Mutational analysis of a minibinder against E2/UBC family protein E

The starting design was a 66-residue helical minibinder directed at E2/UBC family protein E from Actinomycetes. All structures and binding effects described here were predicted computationally, and none was measured.

Target sequence: MALADLQEALIAEGYAASITGDFVTFPYVVPVGAHAGTTVQIGLQAPDFPINPPGGVHVSPRLQHPGDSAHHASTLGPAWIYWSRPYPDWPQSARSASDYLAHLRKLFSQFVATAA

Starting binder sequence: SLSPDEKEAFKIIEDMKRRLEAGELIPTREFDKVIDDIFEKNPHLVETNPEFKRLLQEAYDLVYKQ

Folding the sequences together gives this model.
């Protein structure tokens, strides 16, 4: 129910979302940040959607997360990495797929190609 | 040459960047909804236009670091 609701909402947003085990996965053209314009695969576990957001983002290919933490092994397999990045303002949002996609855009915006 | 929707996307981001540089606080929720609409109308712009990619990054840096 919750995972299928997220899948349907992502399809409505125009993503080719499918269910693999406990994940919704979809191809995603990175919209901003150093990887903008590239296509990655996004995986989301959402057992309590929309009450709770996904707990974080699974990404393939493996991208180094900016900062000093939040990289974890992904249960989707070795070609994936998990970013443990909570969405603390979720209760103040509309709790929609669109709100989570905005969070995802913000996360990708943190990749900087060069400082100099 | 840019489509009318692409020209509008540039104008919107340039205007928001100008407002942020002038010290206006733009709520992140408002910003996110504007970006949503731009990508709905222009799903491939960032793939095809390096100037838009740069402009969008500058706007994100201003909004989320204000």
């Amino acid at each position: 129910m919750a995972l299928a609701d997220l899948q349907e909402a992502l399809i409505a947003e125009g993503y080719a979302a499918s269910i693999t085990g406990d994940f919704v996965t979809f191809p995603y053209v990175v919209p901003v940040g150093a990887h903008a314009g590239t296509t990655v695969q996004i995986g989301l576990q959402a057992p309590d959607f929309p009450i709770n957001p996904p707990g974080g983002v699974h990404v393939s290919p493996r991208l180094q997360h900016p900062g000093d933490s939040a990289h974890h092994a992904s249960t989707l397999g070795p070609a994936w990495i998990y970013w443990s990045r909570p969405y603390p303002d979720w209760p103040q949002s509309a709790r929609s797929a669109s709100d989570y996609l905005a969070h995802l855009r913000k996360l990708f915006s943190q990749f900087v190609a060069t400082a100099a | 040459s840019l489509s009318p929707d692409e020209k509008e996307a540039f104008k919107i981001i340039e205007d928001m960047k100008r407002r942020l540089e002038a010290g206006e606080l733009i709520p992140t929720r408002e910003f996110d909804k504007v970006i949503d609409d731009i990508f709905e109308k222009n799903p491939h712009l960032v793939e095809t236009n390096p100037e838009f990619k740069r402009l969008l990054q500058e706007a994100y840096d201003l909004v989320y670091k204000q």

The binder met the target through helix 2, helix 3 and the loop between them. Helix 2 lay against the target helix running through S98, A102 and R105, while the loop and helix 3 covered the target segment from V29 to G37. Helix 3 also reached target K106 and S109. Each variant was made from, and compared with, the best design up to that point, termed the reference. Mutations always refer to the binder.

Variant 1. R29Q/V46A/Y64E altered three separate sites. R29 in helix 2 had grazed target Q92, V46 in the loop had rested on target P31, and Y64 in helix 3 had lain against target K106. The variant was predicted to be a much worse binder than the reference, and no reliable bound pose emerged. Shortening the valine and removing the aromatic ring may both have cost nonpolar contact, although the effects could not be separated.

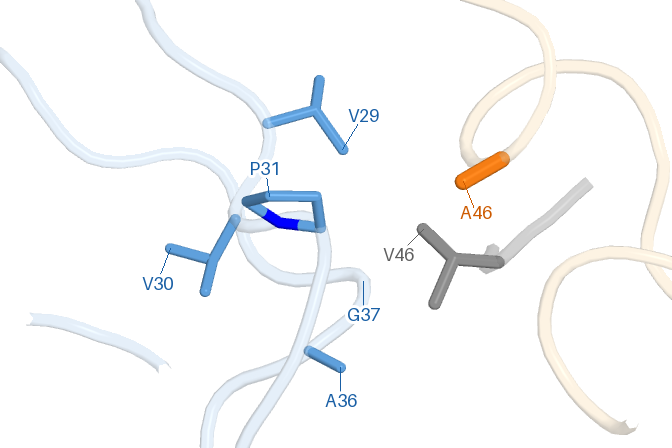
V46A beside target V29, P31 and G37, with the old side chain in gray, the new one in orange and target residues in blue. Here and below, any dashes link polar atoms that lie close in one sampled model; the text goes by what most predictions agree on, which may be fewer bonds.

Variant 2. In D36N/L56M/Y60F, the helix 2 aspartate had hydrogen-bonded to target S98 and formed a salt bridge with target R105. In helix 3, L56 had touched target V32, and Y60 had packed against target V32, R105 and S109 while hydrogen-bonding to R105. The prediction was sharply reduced binding, with no dependable placement on the target. Although conservative, the mutations removed a charge, a hydroxyl and the branched shape of leucine, any of which might have mattered.

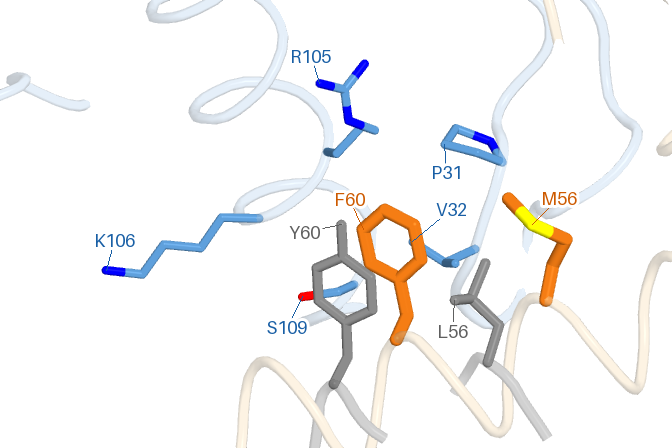
Y60F and L56M with target P31, V32, R105 and S109.

Variant 3. V46F/K53L/Y60D changed the valine on target P31, the tyrosine spanning target V32, R105 and S109, and a helix 3 lysine that had lain along target A36 and hydrogen-bonded to its backbone. Introduced into the reference, these mutations produced a large predicted loss in binding and left the pose unresolved. Leucine cannot donate a side-chain hydrogen bond, aspartate offers little of tyrosine's packing surface, and phenylalanine may have crowded the loop.

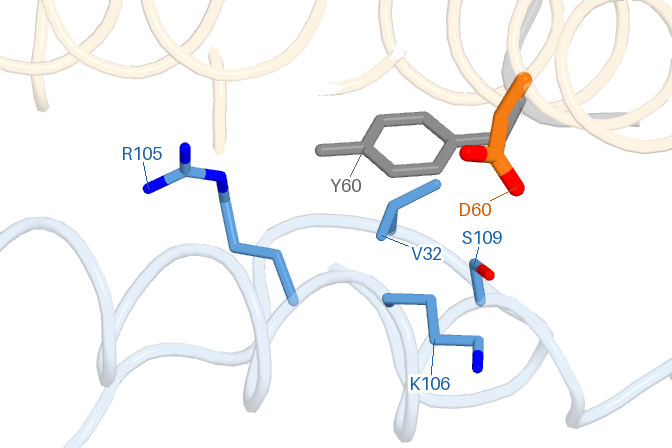
Y60D laid onto the reference pose, near target V32, R105, K106 and S109.

Variant 4. E47A/L56V/Q57I replaced the loop glutamate that had touched target V29 and G37, the leucine on target V32, and a helix 3 glutamine that had hydrogen-bonded to the backbone of target G33 and S109. Affinity was estimated to be far lower than that of the reference, and no credible complex was obtained. Isoleucine could not have kept the glutamine's hydrogen bonds, and two new beta-branched residues may also have disfavored the helix.

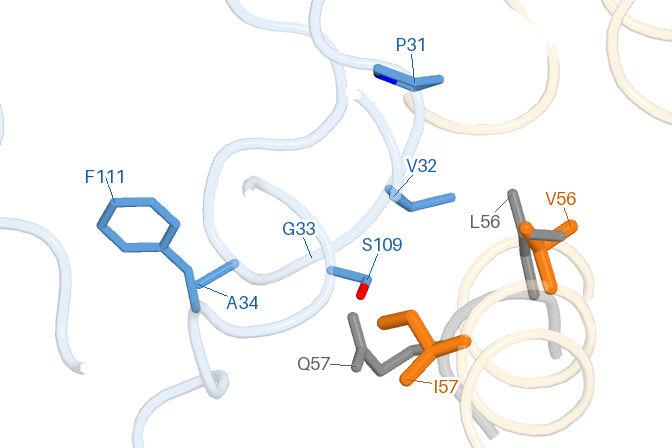
Q57I and L56V with target V32, G33 and S109.

Variant 5. F39S/L56I involved two hydrophobic residues: F39 in helix 2 had packed against target P31 and R105, and L56 against target V32. This variant was modelled as a much poorer binder than the reference, without a well-defined pose. Serine probably left a gap where a large nonpolar side chain had been, and isoleucine, branching closer to the backbone, may have fitted less well than leucine.

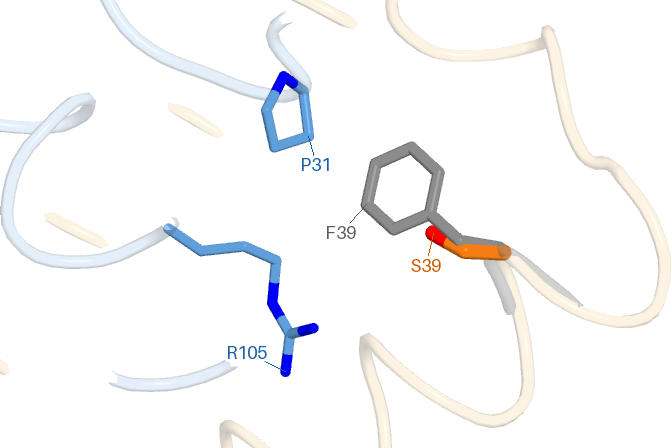
F39S superimposed on the reference pose, beside target P31 and R105.

Variant 6. In I35E/F39G/K53W, the helix 2 residues I35 and F39 had both lain against target R105, with F39 also touching P31, while K53 had engaged target A36. The predicted effect was a severe reduction in binding, and the binder could not be placed with confidence. Any attraction between glutamate and R105 was apparently insufficient to offset the lost nonpolar surface, a helix-weakening glycine or the bulk of tryptophan.

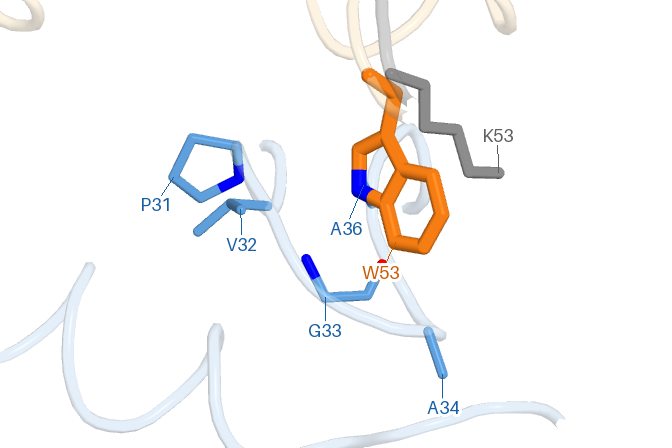
K53W laid onto the reference pose, next to target P31, V32, G33 and A36.

Variant 7. D36N/K53R changed the aspartate paired with target S98 and R105 and the lysine bonded to the backbone of target A36. In the reference, this pair produced a large predicted gain in binding, and the variant became the new reference. N36 packed against S98 and hydrogen-bonded to its backbone and to R105, while R53 lay across target A36 and G37. Binder E40 now hydrogen-bonded to S98 but also pressed against the like-charged target E13. Binder D32 lost its backbone hydrogen bond to R105, Q57 its bond to S109, and E47 its contact with G37. Asparagine, which both donates and accepts hydrogen bonds, may have suited this site, and arginine may have covered the target loop more broadly. Neither could be credited alone, but the result suggested that D36N had not by itself caused the loss in variant 2.

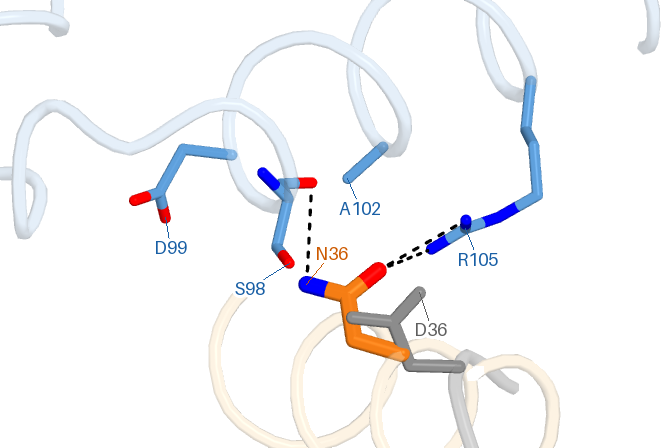
D36N among target S98, D99, A102 and R105.

Variant 8. D32E/V46F/R53D acted on D32 in helix 2, which had touched target A102, on V46 over target P31, and on R53 over target A36 and G37. The estimated affinity fell far below that of the reference, with no reliable pose. Aspartate reversed the charge at position 53 and was probably too short to cover the target loop. V46F had now appeared in two heavy predicted losses, though never alone.

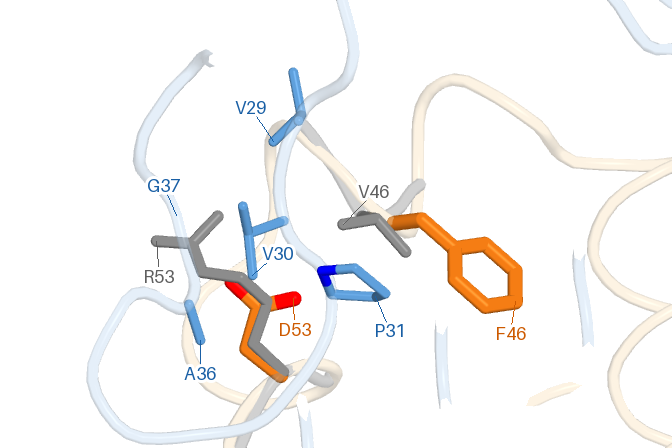
R53D and V46F overlaid on the reference pose, with target V29, P31, A36 and G37.

Variant 9. In I35V/E47Q/Q57Y, the original residues had contacted target R105, target V29 and the backbone of target G33, respectively. The variant was predicted to bind the target much less well than the reference and gave no convincing complex. Tyrosine was the most drastic substitution and may not have fitted against the backbone at G33, although the shorter valine or the lost charge could also have contributed.

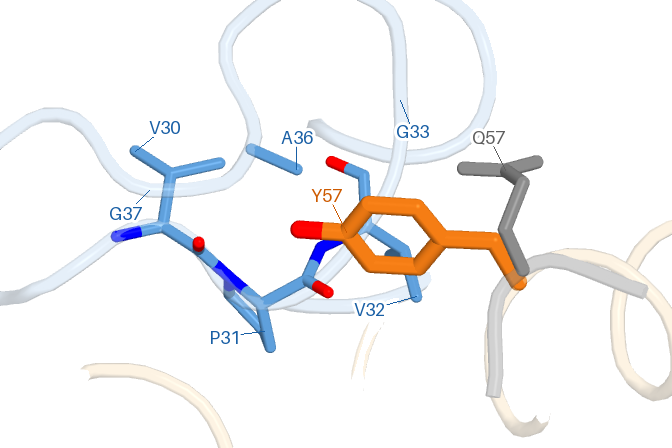
Q57Y laid onto the reference pose, near target P31, V32, G33 and A36.

Variant 10. D32N/E40R/E58K replaced three acidic residues. D32 had touched target A102, E40 in helix 2 had hydrogen-bonded to target S98 while sitting close to target E13, and E58 in helix 3 had made no persistent target contact. The prediction was enhanced binding, and all three mutations were carried into the reference. R40 formed a salt bridge with E13 and kept the bond to S98, N32 stayed on A102, and K58 remained uninvolved. Turning a repulsion into an attraction was the likeliest explanation, although E40R was not tested alone.

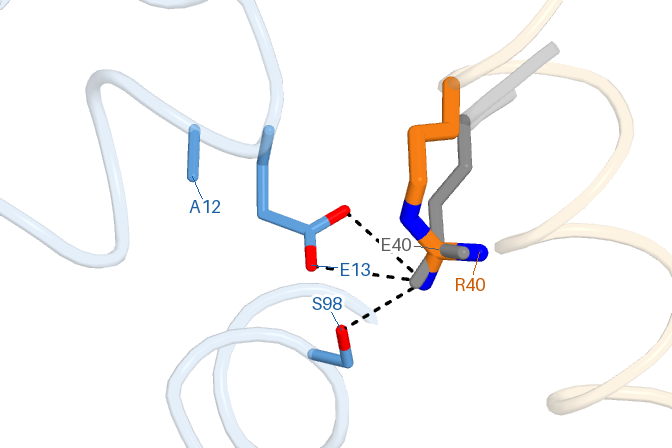
E40R with target A12, E13 and S98.

Variant 11. R40S/Y64Q substituted the arginine engaged with target E13 and S98 and the tyrosine lying on target K106. These mutations produced a steep predicted loss in binding relative to the reference, and the pose became uncertain. Serine was too short and uncharged to preserve the salt bridge, and glutamine lacked a ring to lay along the lysine, so both helices may have lost support.

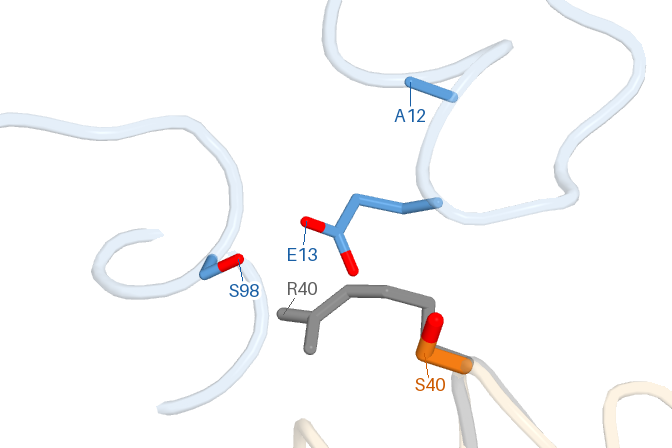
R40S superimposed on the reference pose, with target A12, E13 and S98.

Variant 12. In R29K/L56M/Q57F, R29 had lightly brushed target Q92, L56 had packed against target P31 and V32, and Q57 had hydrogen-bonded to the backbone of target G33. Affinity was estimated to be much lower than that of the reference, and no trustworthy pose was found. Like isoleucine and tyrosine before it, phenylalanine lacked the glutamine amide, which suggested a need for that group at position 57.

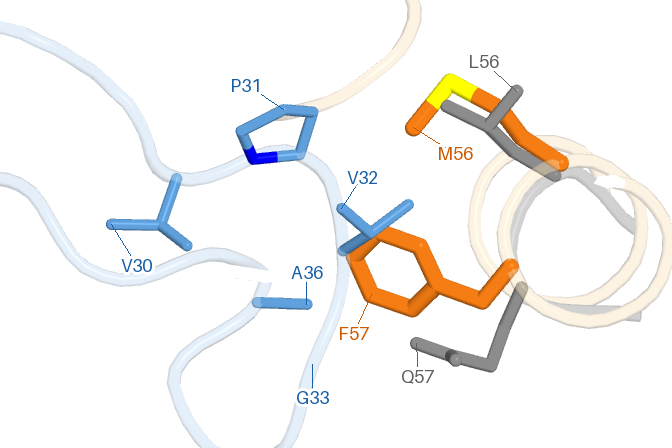
Q57F and L56M laid onto the reference pose, beside target P31, V32 and G33.

Variant 13. L56M/Y60H/Y64F ran along one face of helix 3. L56 had covered target P31 and V32, Y60 had spanned target V32, R105 and S109 with a hydrogen bond to R105, and Y64 had rested on target K106. The variant was predicted to be a far worse binder than the reference, although it retained a pose. M56 touched only V32, F64 scarcely reached K106, and H60 kept V32 and S109, hydrogen-bonding to the latter, but lost R105. Binder N36 and F39 also lost contacts with R105. New hydrogen bonds from binder N32 to R105 and N36 to S98 apparently did not make up for the thinner packing.

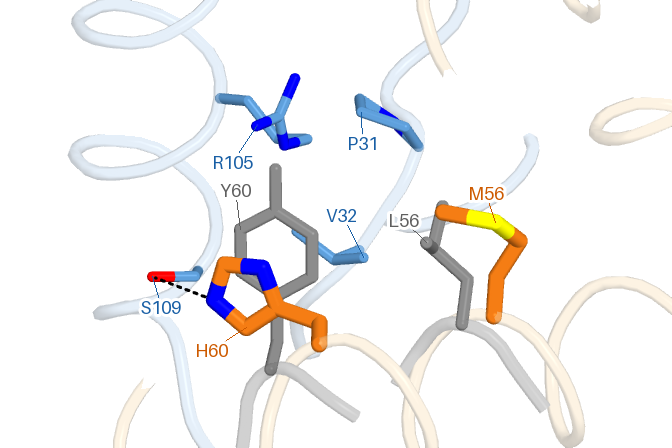
Y60H and L56M with target P31, V32, R105 and S109.

Variant 14. I35L/F39M/H44Y changed I35 on target R105, F39 on target P31 and R105, and the loop residue H44, which had no lasting target contact. Binding was predicted to improve, and this variant replaced the reference. L35 still packed against R105, M39 only grazed target Y15 and P31, and Y44 made no steady contact. Elsewhere in the binder, R29 gained a salt bridge with target D99, N32 a hydrogen bond to R105, and N36 another to S98 in place of packing. The bonds from R40 to S98 and from Y60 to R105 disappeared. The mutated residues' own contacts did not explain the gain, which may have reflected a small resettling of helix 2.

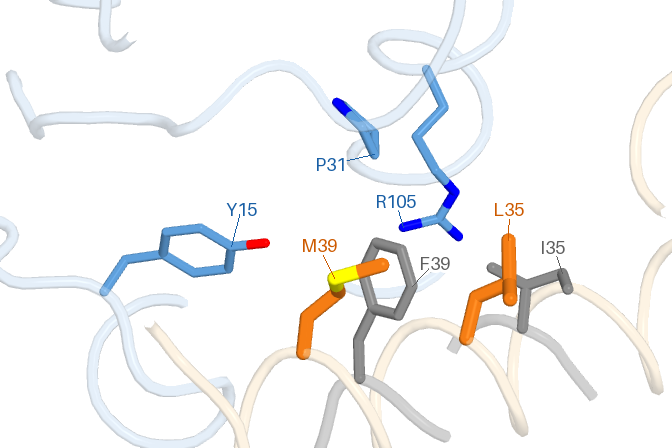
F39M and I35L with target Y15, P31 and R105.

Variant 15. L35D/V46N/E47Y replaced the leucine on target R105, the valine on target V29 and P31, and the glutamate on target V29. Together they produced a large computed loss in binding against the reference, with no dependable pose. Polar groups at positions 35 and 46 probably suited their packing roles poorly. Like glutamate in variant 6, an acid near R105 did not rescue the variant.

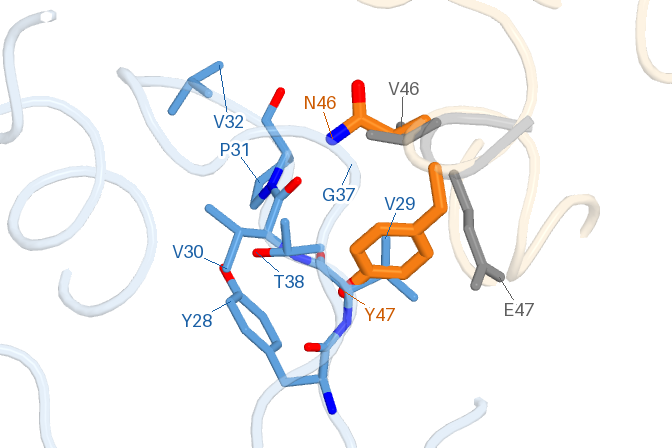
E47Y and V46N overlaid on the reference pose, with target V29, P31 and G37.

Variant 16. L35F/Q57E altered the leucine against target R105 and the glutamine bonded to the backbone of target G33. The estimated affinity was far lower than that of the reference, and the complex could not be modelled confidently. Glutamate has the shape of glutamine but normally cannot donate a hydrogen bond to a backbone carbonyl, and phenylalanine may have been too bulky at position 35.

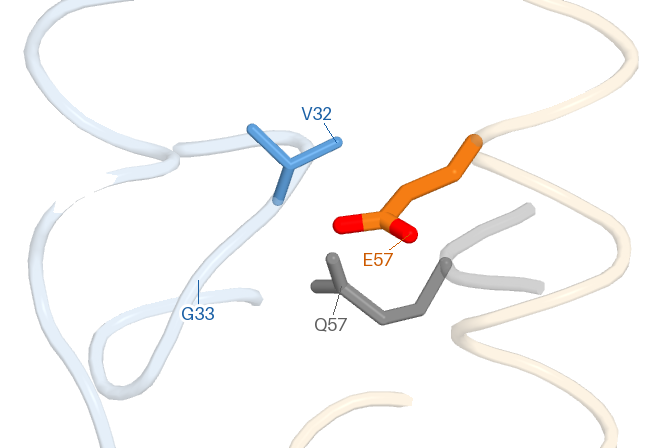
Q57E beside target V32 and G33.

The best design overall was variant 14, which carried D32N/I35L/D36N/F39M/E40R/H44Y/K53R/E58K. It was predicted to bind far better than the starting design, with a confidently modelled interface.

Final binder sequence: SLSPDEKEAFKIIEDMKRRLEAGELIPTREFNKVLNDIMRKNPYLVETNPEFRRLLQKAYDLVYKQ

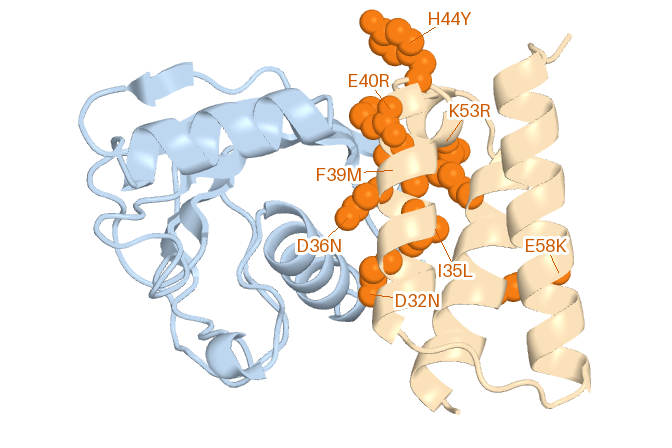
The final complex, with the target in pale blue, the binder in pale orange and the side chains that differ from the start as orange spheres.

Because mutations were always made in groups, preferences at single positions remained inferences. Along binder helix 2, the predictions favored neutral amides at positions 32 and 36, hydrogen-bonding to target R105 and, for N36, to target S98. They also favored a medium-sized aliphatic residue at 35 against R105, and arginines at 29 and 40 facing the acidic target residues D99 and E13. Position 39 accommodated phenylalanine or methionine.

Over the target's V29 to G37 segment, the predictions favored keeping binder V46 and L56 for close nonpolar packing, E47 against V29, a long basic residue at 53 over A36 and G37, and the Q57 amide against the G33 backbone. Binder Y60 was best retained, packing on target V32 and S109 and, in the final model, hydrogen-bonding to the backbone of K106. Every variant that replaced V46, E47, L56, Q57, Y60 or Y64 was predicted to bind much worse, even when the substitutions looked conservative. The predictions also argued against acids at positions 35, 40 and 53, very small residues at 39, and aromatic rings at 35, 46, 47, 53 and 57.